Interviewer: The target is an IS110 family transposase from Actinomycetes, possibly just one domain of it: MSMLAELVEVVIGVGTHKHTHTAAVLDARTGAVQDRATVDADPDGYAQLLSLAERRSGLRAWAIEGTGGYGAGLARHLADAGELVVELDRPRRPARRSP
The starting design is an antibody Fv, a heavy chain (VH) paired with a light chain (VL): VH: QVKLVQSGAEVKKPGASVKVSCKASGYDITYKNHAWVRQAPGQGLEWIGEIYPHDGETNYAQKFQGRATMTADTSTSTVYMELSSLRSEDTAVYYCARTIAKNSNMTVWGQGTTVTVSS VL: DIQMTQSPSSLSASVGDRVTITCQASQDIIFLLNWYQQKPGKAPKLLIYYTDNLKSGVPSRFSGSGSGTDYTFTISSLQPEDIATYYCQQFLSIPVTFGGGTKVEIK

Computed backbone of the complex, before any changes:
């Protein structure tokens, strides 16, 4: 996660499900949620998520749950567009460093 | 089909200006960054600058600051680059490209526009 | 400005050979590097972005690696259609800068 904050200004976190995907547009440095959307898990939904992310001009990465499962269609769509995609379902992050 | 089509070749005298157009089809330019890159004969690639049409924000390489002006017209799906006070060393092929984000990878390129500056 | 030193400036190899091109940045660019292919008379084409991400439709014989200031582009088995000039590009800071290019030819 700290590597992404060094590489990009924005992270789009995507939770995937059979019929829908839910995305949050995050400031990579602060973690602040700047936007959200839930879309259908189909090409029109993928295009909507991409449009949402493009409302900010800075470098971005997509952290997507299940790129080999329900997120595979979205991951392919984004990779075809030249977007940076990383797998979200990594082991849980270490507990908070601060209190 | 996502495509960038540039205006035709130009021949200019030193001191003149040139304005190159880059018309997009297959997408909305409003929220896409567009870069301009040139290549002198037999030479490498040189970044000139970029524009984000939504708010008109531009960034220019210092070398071109004050001479290059990039604009966009979302109603005609066209981005422009104007270079003033031309010199013989400005002779090059000028490319427009769509980027993923500010400063980033150039995923779609125009065919190039040859600009020749000669006395 | 970040200078990109690309080497070699040209090379000649046989079909099937492994080809390696390097770029050295004048400062740490933290993986913010792309590779482009340009065939004579054509616009450049993006092959690899963010050091090692292969653009969709690019053959798997192309790869990238590196970190810090040192980056490498590899063609595992050179093919006749790979005759081109290859450029690296950093995108950490403005101005975006390219390496000087490597012209790849077949013996």
Where does the binder sit?

Designer: Residues are numbered sequentially along each chain. In the starting model, VH covers the target's Glu54, Arg55, Ser57, Leu59 and Arg60, while VL reaches Leu7, Asp80 and Leu84. Both chains meet around Gly82 and Glu83. The site is mixed: acidic residues, exposed backbone and small greasy patches. Every structure here is computed, and every effect is read from how a structure prediction model scores the interface, not from a measurement.

Interviewer: Would VL I30Y/Y49F make the binder better?

Designer: Probably, yes; the model predicts a plain improvement, and both substitutions carry forward. Ile30 packs against the target's Glu6, whereas Tyr30 packs against Met3 and Leu7. Tyr49 packs on Gly82 and Glu83 and hydrogen-bonds to the Glu83 backbone; Phe49 keeps only the Gly82 packing. An aromatic ring among greasy residues may help at position 30, but the pair can't be separated.

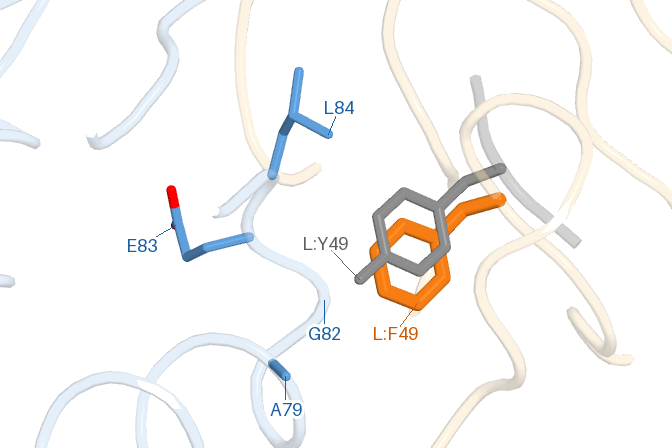
VL Y49F, with the old side chain in gray, the new one in orange, and target residues Ala79, Gly82, Glu83 and Leu84 in blue. In every panel, a dashed line is a polar contact in that particular model; a bond that most other predictions lack is treated as absent in the text.

Interviewer: Following VH I100Y/VL F49R, how does the binder compare with the current lead?

Designer: It is predicted to bind far worse, so the lead stays. Ile100 makes a backbone hydrogen bond to Arg60 and packs on Gly82, which Phe49 also covers. With the mutant, the model no longer places the binder reliably, so there are no new contacts to interpret. Tyrosine's bulk and arginine's charge are both plausible problems beside Gly82.

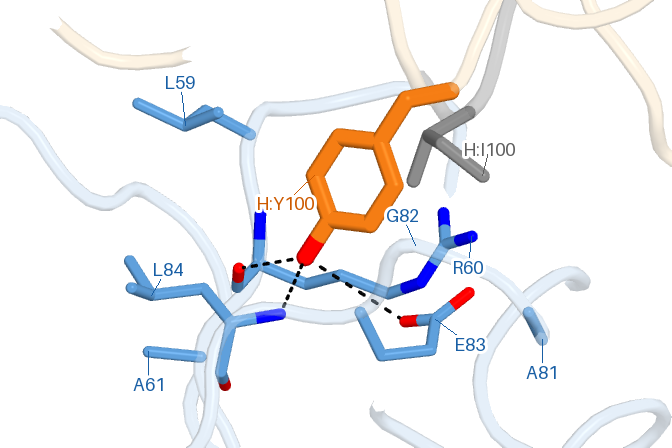
VH I100Y, with target residues Leu59, Arg60, Ala61, Ala81, Gly82, Glu83 and Leu84.

Interviewer: Is the effect of VH Y52N/VL F91L on affinity positive, negative or null?

Designer: Negative, by a wide margin in the prediction; neither substitution is kept. In the lead, Tyr52 hydrogen-bonds through its side chain to the backbone of Glu54 and Arg55 and packs on Ser57, while Phe91 packs on Leu59. The mutant's placement is too uncertain to show what replaces them. Asparagine is shorter and has no ring, which may cost reach at position 52.

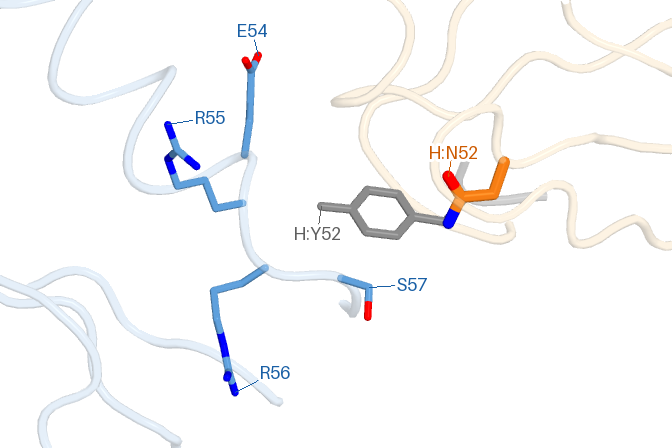
VH Y52N, with target residues Glu54, Arg55, Arg56 and Ser57.

Interviewer: Should the VH Y31K/VL S56R mutant be considered a downgrade from the current lead?

Designer: Yes, a large predicted downgrade, and the lead is unchanged. Tyr31 packs on Glu54 and Arg55; Lys31 keeps Glu54, loses Arg55 and gains a hydrogen bond to Ser51. Ser56 hydrogen-bonds to Asp80, and Arg56 turns that into a salt bridge but sits near the target's Arg76. VL Lys55 also loses its hydrogen bond to the Asp80 backbone. Repulsion between the two arginines may offset the new salt bridge.

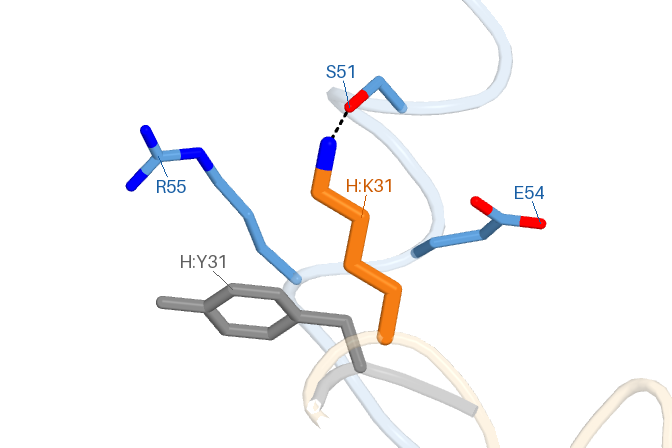
VH Y31K, with target residues Ser51, Glu54 and Arg55.

Interviewer: Evaluate the effect of VL Y30L/N53G on the binder's affinity for the target.

Designer: Affinity is predicted to fall sharply, so both are dropped. Tyr30 packs on Met3 and Leu7, but Leu30 holds only Leu7. Asn53 makes just a glancing contact with Leu84, and Gly53 makes none that lasts. Lys55 again loses its hydrogen bond to the Asp80 backbone. Leucine is greasy but has no ring, which may matter at position 30. Still, these losses look small beside the predicted drop.

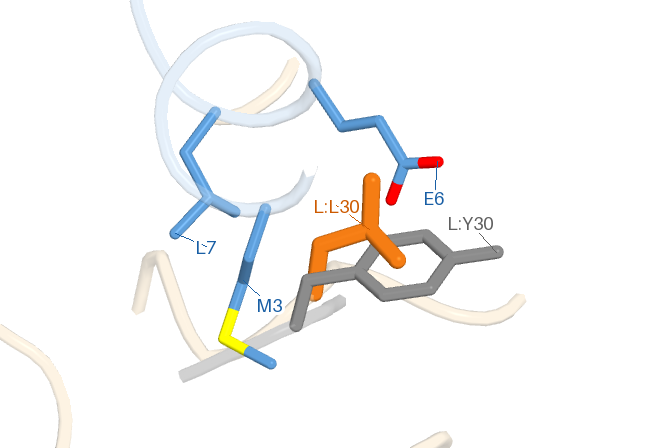
VL Y30L, with target residues Met3, Glu6 and Leu7.

Interviewer: Would VL F31I/L32F make the binder better?

Designer: Probably, yes; the prediction is plainly better, and both substitutions join the lead. Residue 31 has no lasting target contact before or after. Leu32 only grazes Leu7 and Leu59, while Phe32 packs on both and on Leu4. The larger aromatic side chain probably covers more of this greasy patch. The design pays with Ser56's hydrogen bond to Asp80.

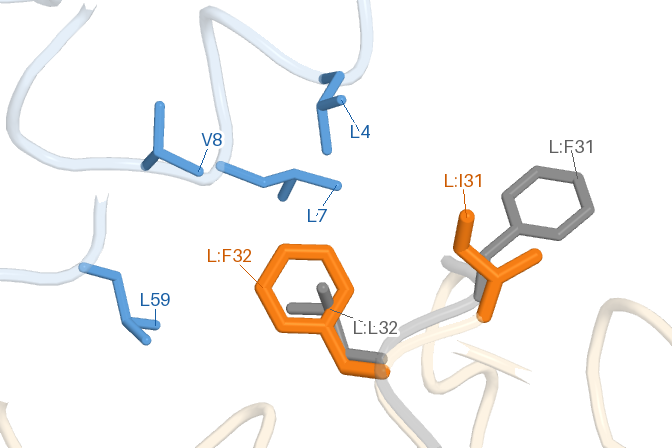
VL L32F and F31I, with target residues Leu4, Leu7, Val8 and Leu59.

Interviewer: Following VH N105R/VL F91I, how does the binder compare with the current lead?

Designer: It is predicted to bind far worse, and the lead stands. Arg105 keeps Asn105's side-chain hydrogen bond to the Gly82 backbone. Phe91 packs on Leu59, and Ile91 finds no stable partner. Elsewhere, Ile100 gains packing on Glu83 and Ser56 regains its hydrogen bond to Asp80. The contacts don't account for so large a drop.

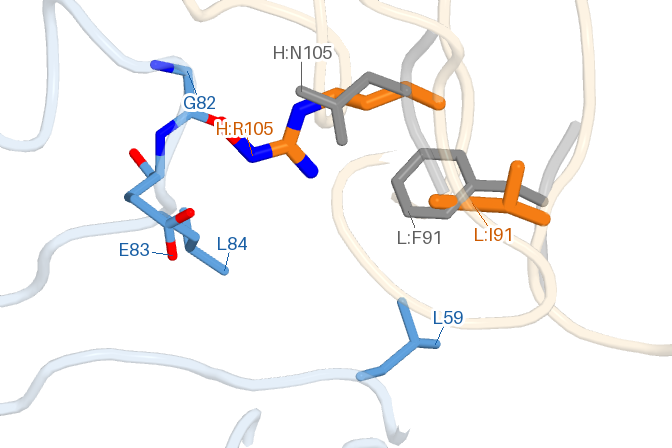
VH N105R and VL F91I, with target residues Leu59, Gly82, Glu83 and Leu84.

Interviewer: Is the effect of VH Y31Q/VL Y30V on affinity positive, negative or null?

Designer: Negative, and strongly so in the prediction; neither is retained. Tyr31 packs on Glu54 and Arg55, while Gln31 merely brushes Ser51 and Glu54. Tyr30 packs on Met3 and Leu7, and Val30 keeps only Leu7. Both substitutions remove an aromatic ring, a likely loss of contact surface, though their shares can't be told apart.

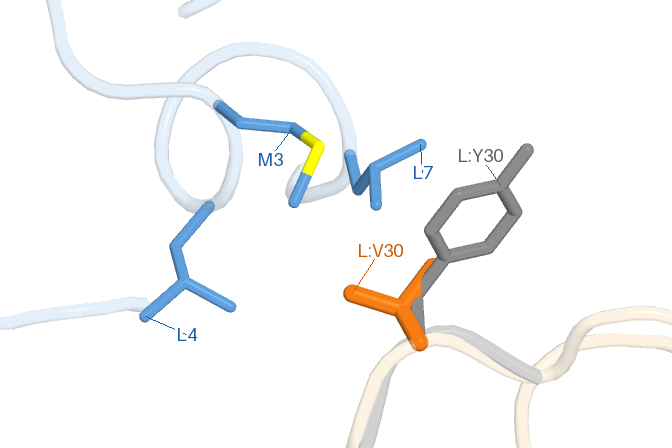
VL Y30V, with the old binder laid onto the new pose and target residues Met3, Leu4 and Leu7.

Interviewer: Should the VH Y52R/VL F32L mutant be considered a downgrade from the current lead?

Designer: Yes, a plain predicted downgrade, so the lead holds. Arg52 keeps every contact listed for Tyr52: the hydrogen bonds to the Glu54 and Arg55 backbone and the packing on Ser57. Phe32 packs on Leu4, Leu7 and Leu59, and Leu32 gives up Leu4. Further away, VH Lys102 loses a salt bridge with Glu9 and its packing on Gly58, and VL Tyr30 loses Met3. Ser56 regains its Asp80 hydrogen bond. The lost charge pairing may contribute.

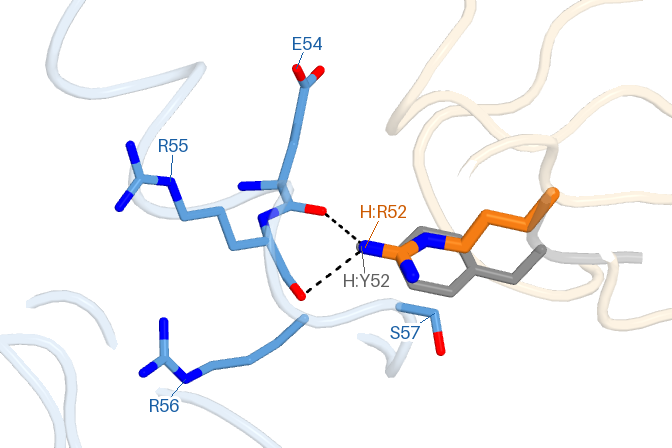
VH Y52R, with target residues Glu54, Arg55, Arg56 and Ser57.

Interviewer: Evaluate the effect of VH A101P/S104Y on the binder's affinity.

Designer: Affinity is predicted to drop severely, and the lead is untouched. Ala101 packs on Leu59, which Ser104 only skims. The mutant has no dependable placement, so its contacts explain nothing. Proline's rigidity may disturb the loop, and tyrosine adds bulk beside it.

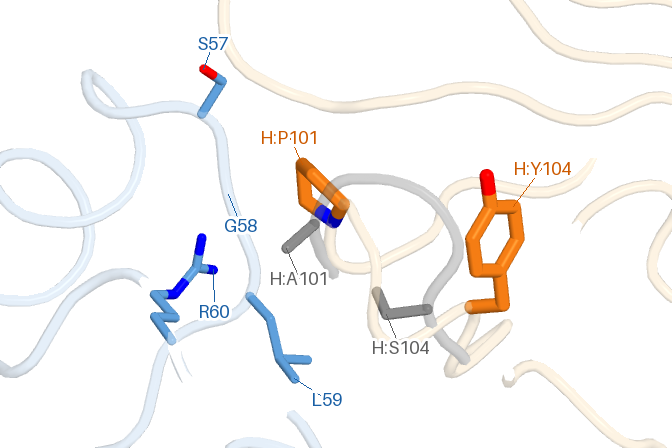
VH A101P and S104Y, with target residues Ser57, Gly58, Leu59 and Arg60.

Interviewer: Would VH S104L/VL Y50T make the binder better?

Designer: Probably not; it looks far worse, and neither substitution is adopted. Ser104 lightly touches Leu59, and Tyr50 packs on Leu84. Again the model can't settle on a placement. Threonine is much smaller than tyrosine and may leave Leu84 poorly covered, but leucine at 104 could be equally to blame.

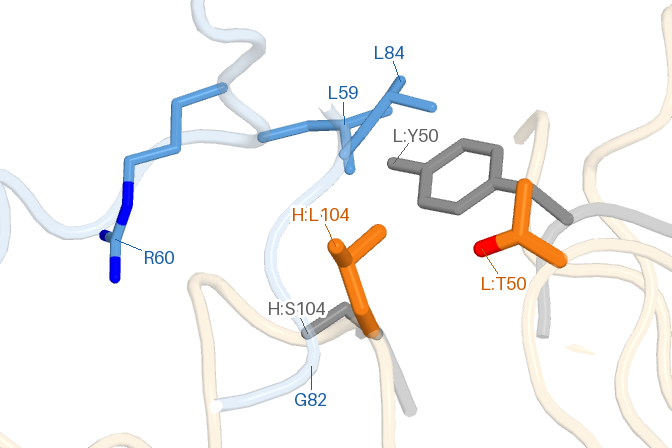
VL Y50T and VH S104L, with target residues Leu59, Arg60, Gly82 and Leu84.

Interviewer: Following VH I100T/VL F91M, how does the binder compare with the current lead?

Designer: It is predicted to bind better, by a plain margin, and both substitutions carry forward. Thr100 keeps Ile100's backbone hydrogen bond to Arg60 and its packing on Gly82. Met91 touches Leu59 only lightly, where Phe91 packs on it. Meanwhile Phe32 gains Val8 and Phe49 gains Ala79, though Ser56 loses its packing on Asp80. Those greasy gains may help, but the contacts don't say which substitution matters.

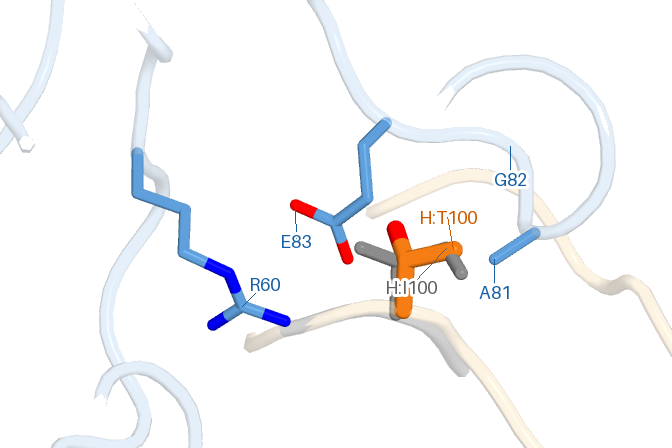
VH I100T, with target residues Arg60, Ala81, Gly82 and Glu83.

Interviewer: Is the effect of VL F32L/F49Y on affinity positive, negative or null?

Designer: Negative, plainly, in the prediction; the lead keeps both phenylalanines. Phe32 packs on Leu7, Val8 and Leu59, but Leu32 packs only on Leu4. Tyr49 trades Ala79 for Glu83 and regains the hydrogen bond to the Glu83 backbone. Ala101, Lys55 and Ser56 also gain contacts. Those gains evidently don't compensate; the lost ring at position 32 is one plausible reason.

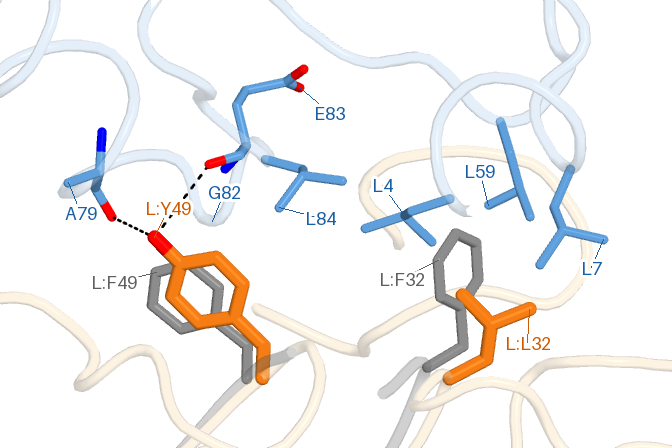
VL F49Y and F32L, with target residues Leu4, Leu7, Leu59, Ala79, Gly82, Glu83 and Leu84.

Interviewer: Should the VL Y30R/F49D mutant be considered a downgrade from the current lead?

Designer: Yes, a large one by prediction, and it is set aside. Tyr30 packs on Leu7, and Phe49 on Ala79 and Gly82. The mutant's placement is unreliable, so no replacement contacts can be read. Both substitutions put charge where the lead has an aromatic ring against mostly nonpolar neighbors, a likely mismatch.

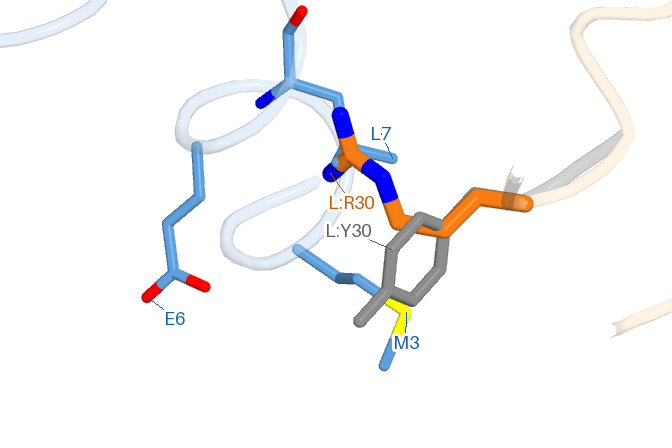
VL Y30R, with the mutant laid onto the earlier design's pose and target residues Met3, Glu6 and Leu7.

Interviewer: Evaluate the effect of VH K102Q/T107D on the binder's affinity.

Designer: Affinity is predicted to fall steeply, so the lead remains. Lys102 forms a salt bridge with Glu9, shares a backbone-to-backbone hydrogen bond with Ser57, and packs on Ser57 and Gly58. Gln102 keeps the backbone bond and Gly58 but has no charge to pair with Glu9, a likely cost. Residue 107 only grazes Ala81 either way. The whole pose also shifts, and Lys55 loses its hydrogen bond to the Asp80 backbone.

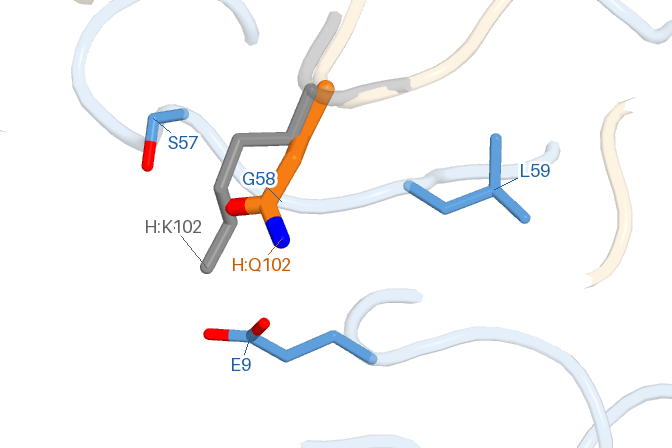
VH K102Q, with target residues Glu9, Ser57, Gly58 and Leu59.

Interviewer: Would VH N103G/VL L92F make the binder better?

Designer: Probably not; it looks about unchanged, and the lead stays as it is. Asn103 packs on Leu59, and Gly103 has no lasting contact. Leu92 skims Leu7 and Leu59, while Phe92 skims only Leu7. These contacts may simply matter little, or the two substitutions may offset each other.

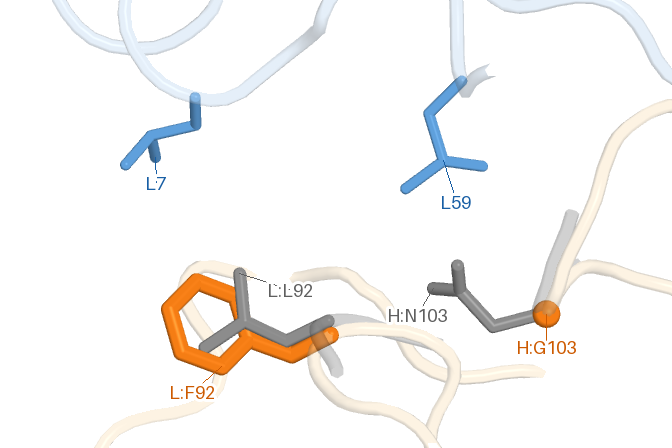
VL L92F and VH N103G, with target residues Leu7 and Leu59.

Interviewer: Which design ends up best?

Designer: The lead carrying VH I100T and VL I30Y/F31I/L32F/Y49F/F91M, which is predicted to be far better than the start: VH: QVKLVQSGAEVKKPGASVKVSCKASGYDITYKNHAWVRQAPGQGLEWIGEIYPHDGETNYAQKFQGRATMTADTSTSTVYMELSSLRSEDTAVYYCARTTAKNSNMTVWGQGTTVTVSS VL: DIQMTQSPSSLSASVGDRVTITCQASQDIYIFLNWYQQKPGKAPKLLIFYTDNLKSGVPSRFSGSGSGTDYTFTISSLQPEDIATYYCQQMLSIPVTFGGGTKVEIK

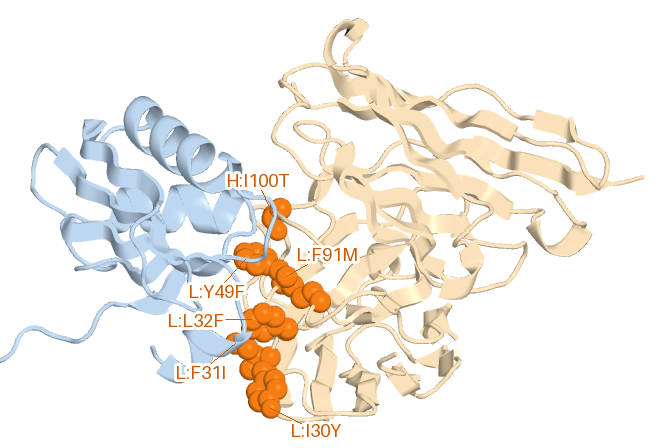
The whole final complex, with the target in pale blue, the binder in pale orange, and the side chains that differ from the start as orange spheres.

Interviewer: So what does this target want from a binder?

Designer: On VH, the predictions favor tyrosine at 31 and 52, against Glu54, Arg55 and Ser57. Lysine or glutamine at 31, and asparagine or arginine at 52, all come out worse, though always with a partner substitution. They also favor lysine at 102, facing Glu9. Position 100 seems to want something modest: threonine appears in a better pair, tyrosine in a far worse one.

On VL, they favor aromatic side chains at 30 and 32 over the greasy patch around Leu7, and phenylalanine at 49 beside Ala79 and Gly82. Leucine, valine and arginine at 30 all fare far worse in their pairs, and leucine at 32 loses twice. At 49, avoid charge; even tyrosine, with its extra hydrogen bond, sits in a worse pair. Tyrosine at 50, over Leu84, also looks worth keeping.

Position 91 is less clear: methionine appears in a better pair, leucine and isoleucine in far worse ones. The tight VH loop at 101 and 104 is best left alone. The broader lesson is that an added hydrogen bond or salt bridge doesn't guarantee a better prediction; it has to come without losing the fit around it.